A binder for this site has to cover exposed hydrocarbon on a largely helical surface while accommodating the arginines and lysine among it. Burying nonpolar groups is generally favourable, but taking water away from a charge carries a cost. The target is an HTH araC/xylS-type domain-containing protein from Phocaeicola sartorii, and the binder is a 72-residue minibinder. All structures and effects on binding here come from computation, not from experiments.

Target sequence: MPVGEDANPAFAALEQKVDEWIENRGYTVPALTIQQLAAELGTNRTYLSDYVNSKYSLSFRNWIAQLRIDYSKRLLI

Starting binder: DEEEEEDEDEEEEDELLEKELLRLFDELLVELGTTSEDTIKLFLFFFRAFTVEIKKQFIEVVREIVLEKKQQ

Modelled complex:
């Protein structure tokens, strides 16, 4: 719990870029890879993976899947 | 009890899951009119990349939405 709040200042900058990408529905692109997203966000694969694991407790693949499921739900409601 | 033909069962389960999803999408599109063909194509693209576990999760989400729409 204390570890998951803002333990890494570099994650704060990545968090803003990820949140904007989510707001812009970046996860709806078919064939999305962690390498492609890391390049888009100006980071690297390892850093992005660590961020996703730290904040969401999910692998990148499962994180994208959950974002897409939530999006699908909003479109179908 | 050393060898099991789980590969055959997984392929059948995957096929059944996709058929069930297509049935639910048809219900949403044709009977309820609450979505579009472009949206369904996107969701099929997502679905085919999901693991079996996540395919099941997605089907349950869609199933619940269909039930809610039918009650309206």

Each round mutates the parent sequence, meaning the best binder so far, and is judged against it.

## Round 1: F45→W and T51→I

Binder F45, in helix 2, rests on target P30, and binder T51, in the following loop, meets target R61. What would you expect F45→W with T51→I to do to binding?

Prediction: Probably weaken it greatly. No reliable pose emerges. The larger ring may fit poorly, or isoleucine may suit the arginine less than threonine does; the pair cannot be separated.

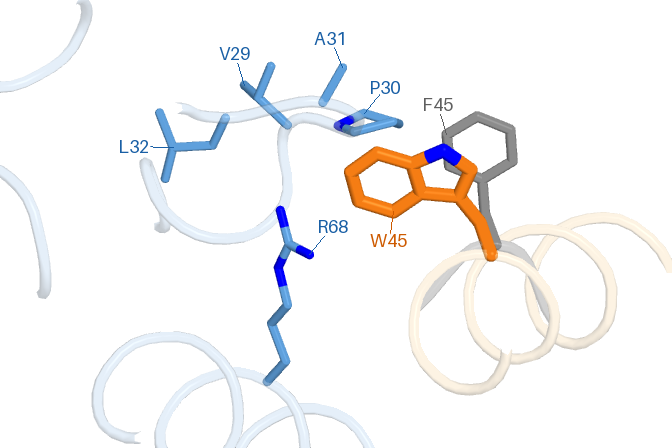
F45→W, overlaid on the parent's pose near target V29, P30 and R68, with the old side chain gray, the new one orange and target residues blue. Here and below, any dashes link polar atoms that lie close in one sampled model; the description keeps to bonds found in a majority of the models.

## Round 2: F46→K and F58→L

Binder F46, in helix 2, contacts target T28 and R68, while binder F58, in helix 3, covers target I69 and S72. What verdict would you give F46→K with F58→L?

Prediction: Unfavourable; binding falls sharply. The complex has no dependable arrangement. Two rings go at once, and lysine may also repel target R68.

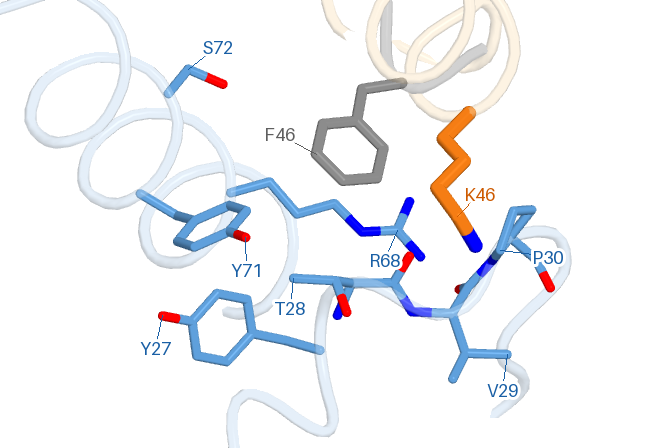
F46→K, overlaid on the parent's pose near target T28, R68 and Y71.

## Round 3: F58→R

Binder F58 lies against target I69 and S72. Does F58→R alone reduce affinity?

Prediction: Yes, affinity seems to drop steeply. The binder finds no convincing placement, probably because a charged group is a poor substitute for a ring against isoleucine.

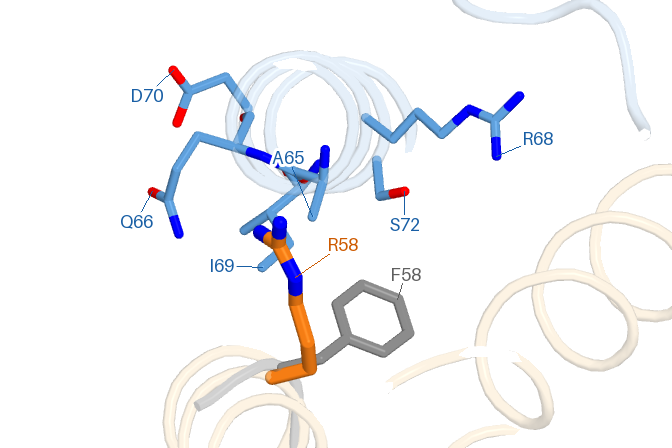
F58→R, overlaid on the parent's pose near target I69 and S72.

## Round 4: E4→A

Binder E4, in the acidic N-terminal tail, has no lasting target contact. Would E4→A make a poorer binder?

Prediction: No, about as good as before. Alanine is equally uninvolved. Binder F46 picks up target Y71, but the parent stays.

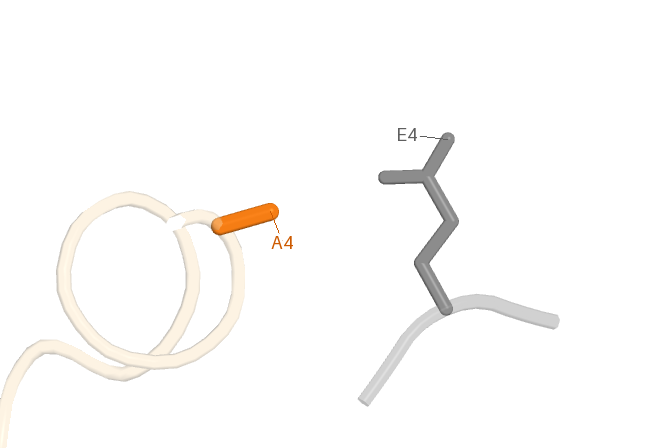
E4→A, with the old binder overlaid on the new pose and no target residue nearby.

## Round 5: D14→N and V52→M

Neither binder D14, in helix 1, nor V52, in helix 3, steadily touches the target. Is D14→N with V52→M harmful or helpful to the complex?

Prediction: Neither; roughly neutral. Both positions remain outside the interface. Binder F46 gains target Y71 and binder F50 gains target R68, while binder I65 loses target I77.

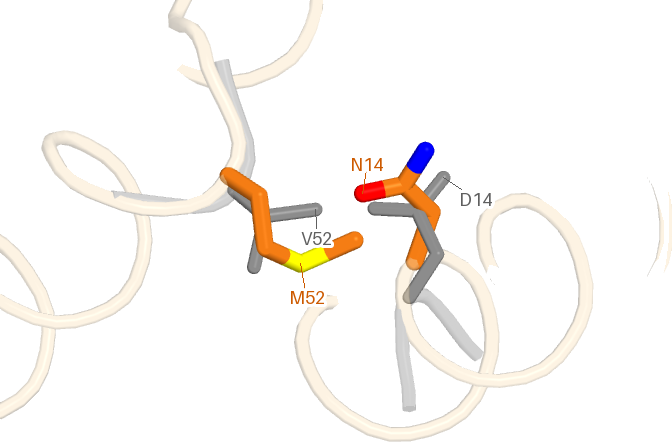
D14→N and V52→M, with no target residue nearby.

## Round 6: E5→D and E6→A

Binder E5 and E6 are tail residues without regular target partners. What might E5→D with E6→A do to binding strength?

Prediction: Probably nothing. Neither replacement engages the target. Binder F46 again gains target Y71 and binder I65 loses target I77, which may just reflect small variations in pose.

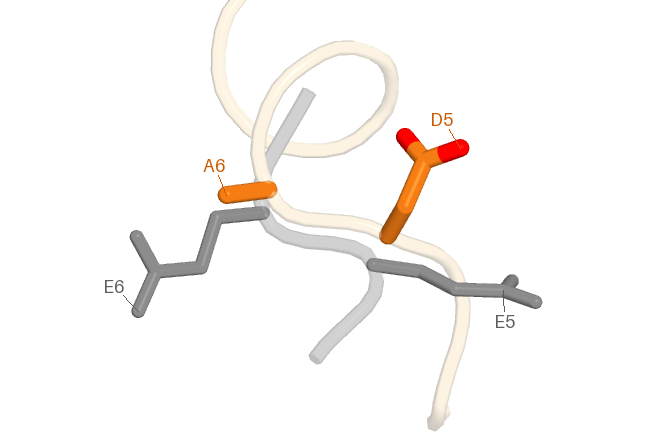
E5→D and E6→A, with the old binder overlaid on the new pose and no target residue nearby.

## Round 7: T35→E and V61→E

Binder T35, in a loop, grazes target L76, and binder V61, in helix 3, leans on target K73. How would you judge T35→E with V61→E?

Prediction: Neutral; binding is flat. Binder E35 packs against target L76, and binder E61 forms a salt bridge with target K73. However, binder L28 loses target L76 and binder I65 loses target I77. These changes may cancel, and exposed salt bridges often contribute little.

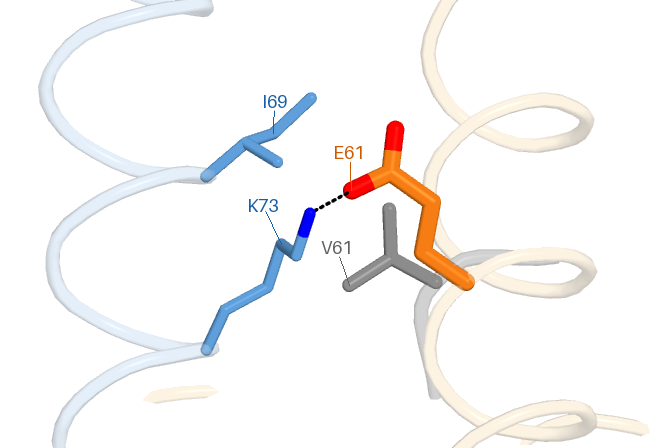
V61→E beside target I69 and K73.

## Round 8: E6→A

Binder E6 has no consistent partner on the target. Does E6→A by itself lower affinity?

Prediction: No, affinity seems steady. Contacts are unchanged, suggesting again that a single tail charge matters little.

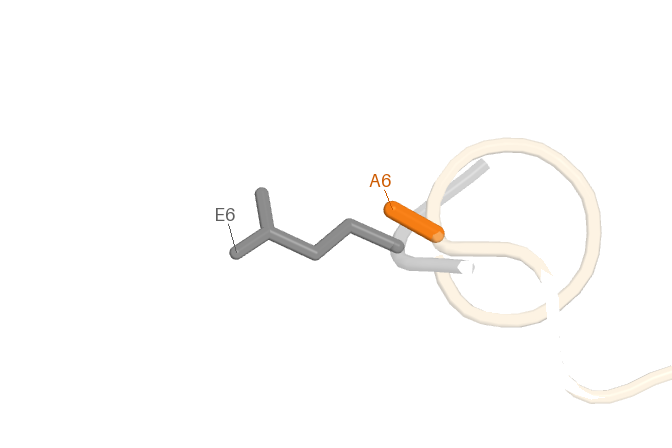
E6→A, with the old binder overlaid on the new pose and no target residue nearby.

## Round 9: L42→F and F50→I

Binder L42, in helix 2, only brushes target T28 and Y71. Binder F50, in a loop, covers target A65 and I69. Suppose L42→F and F50→I are present: is the binder poorer?

Prediction: Yes, much poorer. No trustworthy pose remains. The added ring could crowd the interface, or the branched isoleucine could fit the loop badly.

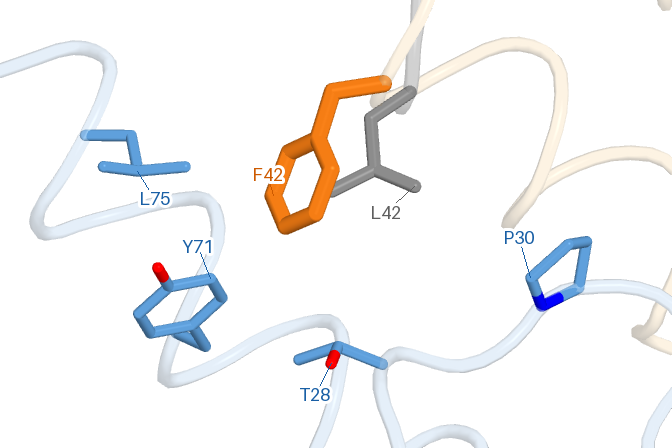
L42→F near target T28, P30, Y71 and L75.

## Round 10: F46→D

The ring of binder F46 sits against target T28 and R68. Does F46→D help or harm the complex?

Prediction: It does great harm. The binder has no well-defined placement. Aspartate could in principle pair with arginine, but with lysine also faring badly in round 2, this position probably needs nonpolar bulk more than either charge.

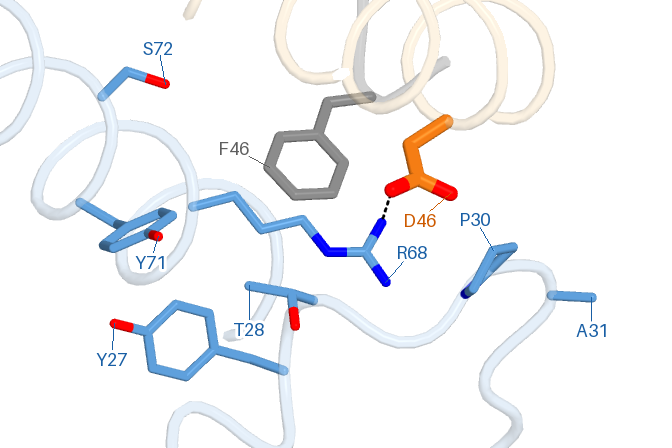
F46→D near target T28, R68 and Y71.

## Round 11: F43→M and V61→T

Binder F43, in helix 2, touches target S72, L75 and L76, and binder V61 meets target K73. What would you expect from F43→M with V61→T?

Prediction: Probably much stronger binding. This becomes the parent sequence. Binder M43 keeps target S72 and L76 but releases L75, and binder T61 keeps target K73. Binder L42 and F46 gain target Y71 and binder F45 gains target V29, though binder Q57 leaves target I69. Flexible methionine may let helix 2 settle closer, and threonine may suit the lysine's surroundings, but neither is tested alone.

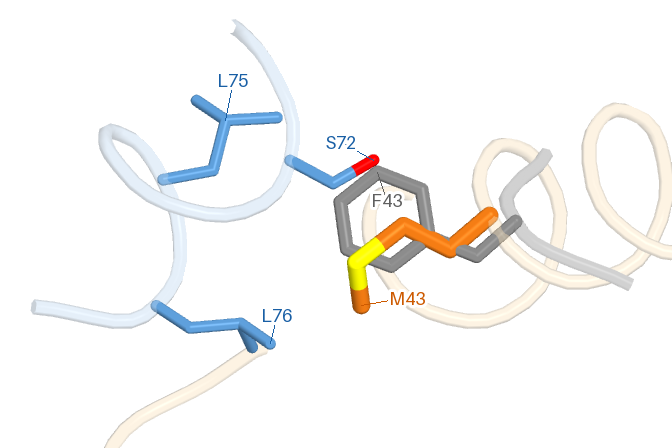
F43→M beside target S72, L75 and L76.

## Round 12: F45→I and F50→L

Binder F45 now covers target V29 and P30, and binder F50 spans target A65, R68 and I69. What is your verdict on F45→I with F50→L?

Prediction: Unfavourable; binding goes down substantially. Binder I45 retains only target P30, and binder L50 only target A65. Reduced coverage is a plausible cause, though either mutation could dominate.

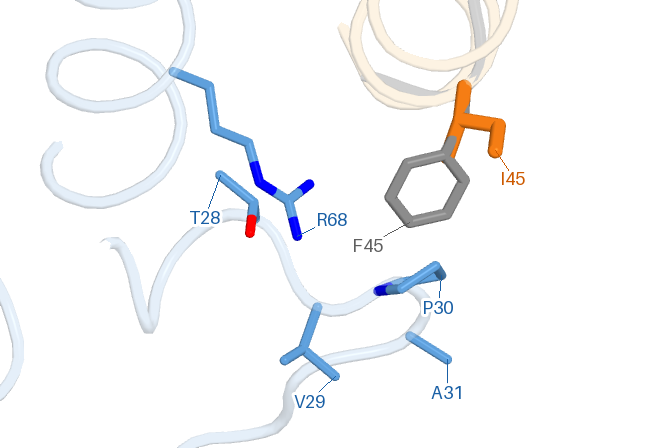
F45→I near target V29 and P30.

## Round 13: L28→M and F50→M

Binder L28, in helix 1, touches target L76, while binder F50 reaches target A65, R68 and I69. Does L28→M with F50→M reduce affinity?

Prediction: Yes, affinity seems to decrease greatly. Binder M28 still meets target L76, binder M50 holds only target I69, and binder I65 adds a contact with target K73. The contacts do not establish which methionine is responsible.

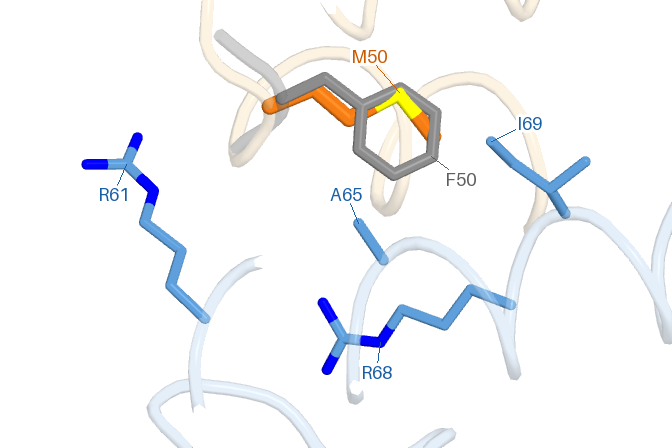
F50→M near target A65, R68 and I69.

## Round 14: V62→F

Binder V62, in helix 3, scarcely reaches target L76. With V62→F, would the binder become poorer?

Prediction: Yes, far poorer. The ring does pack against target L76, and binder I65 gains target K73, but binder K69 loses its hydrogen bond to the backbone of target I77. The extra bulk may displace the end of helix 3.

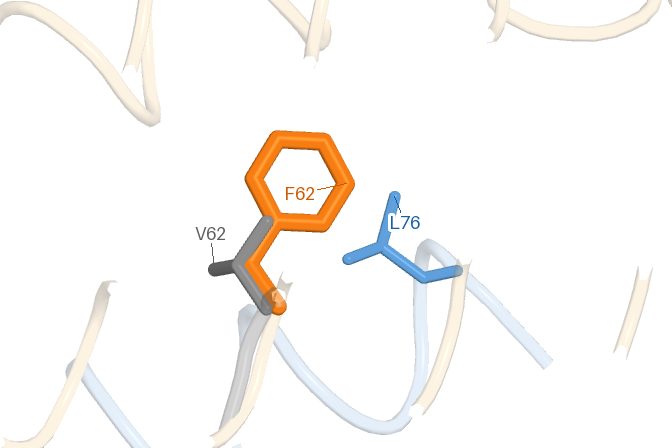
V62→F beside target L76.

## Round 15: I54→N

Binder I54, early in helix 3, makes only glancing contact with target N62, A65 and I69 in this parent. Is I54→N harmful or helpful?

Prediction: Helpful. This becomes the parent sequence. Binder N54 packs against target A65, while binder Q57 regains a hydrogen bond to target Q66 and contact with target I69. A polar side chain may suit this rim better than a loosely packed isoleucine.

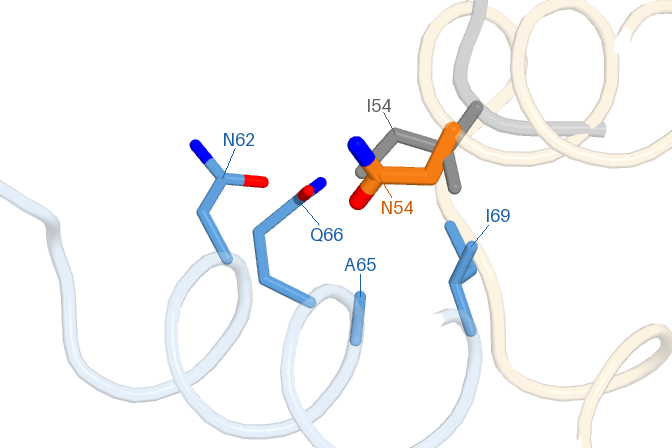
I54→N near target N62, A65, Q66 and I69.

## Round 16: F50→M

Binder F50 still spans target A65, R68 and I69. What would you expect F50→M alone to do to binding?

Prediction: Probably nothing, so the parent stays. Methionine keeps only target I69, yet apparently that suffices here. The loss in round 13 may therefore stem from L28→M, from the combination, or from that parent's lack of N54.

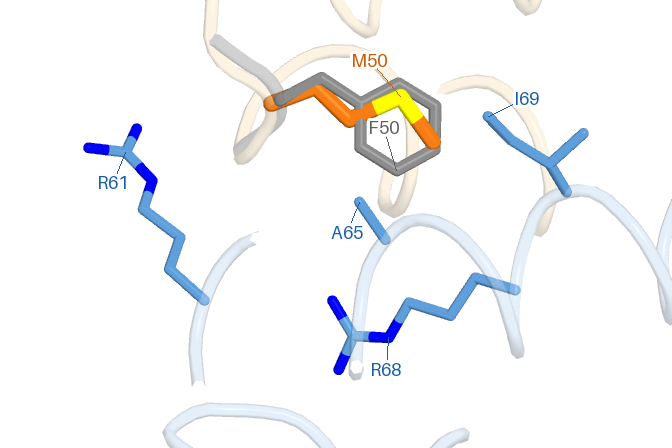
F50→M near target A65, R68 and I69.

## What the target asks of a binder

The best design carries F43→M, V61→T and I54→N. It has a confidently modelled interface and is predicted to bind far better than the starting binder.

Final binder: DEEEEEDEDEEEEDELLEKELLRLFDELLVELGTTSEDTIKLMLFFFRAFTVENKKQFIETVREIVLEKKQQ

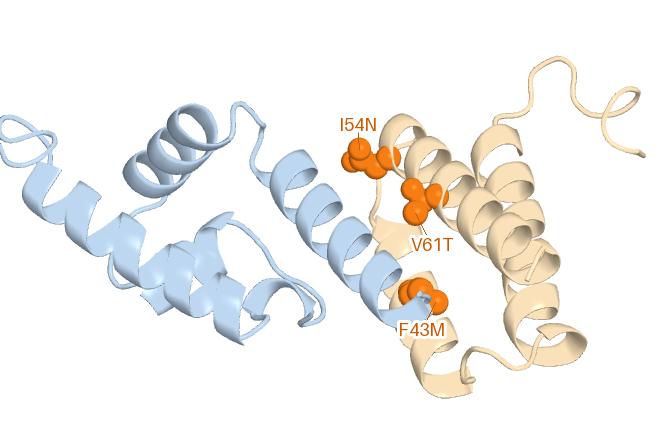
The final complex, with the target pale blue, the binder pale orange and the mutated side chains as orange spheres.

The predictions favour a nonpolar centre, with binder F46 against target T28, R68 and Y71, and binder F58 against target I69 and S72. Binder F45 on target P30 and binder L28 on target L76 seem worth keeping, although both are changed only in pairs. Binder position 50, over target I69, accepts phenylalanine or, in the final background, methionine.

Around this centre, the predictions favour binder M43 against target S72 and L76, together with binder T61 beside target K73. They also favour a polar rim, with binder N54 at target A65 and binder Q57 hydrogen bonding to target Q66. Binder A49 contributes a backbone hydrogen bond to target R61, and binder K69 bonds to the backbone of target L76 and I77.

Avoid charges at binder positions 46 and 58, and a bulky ring at 62. The tail mutations bring no predicted gain, and an added contact or salt bridge does not by itself mean stronger predicted binding.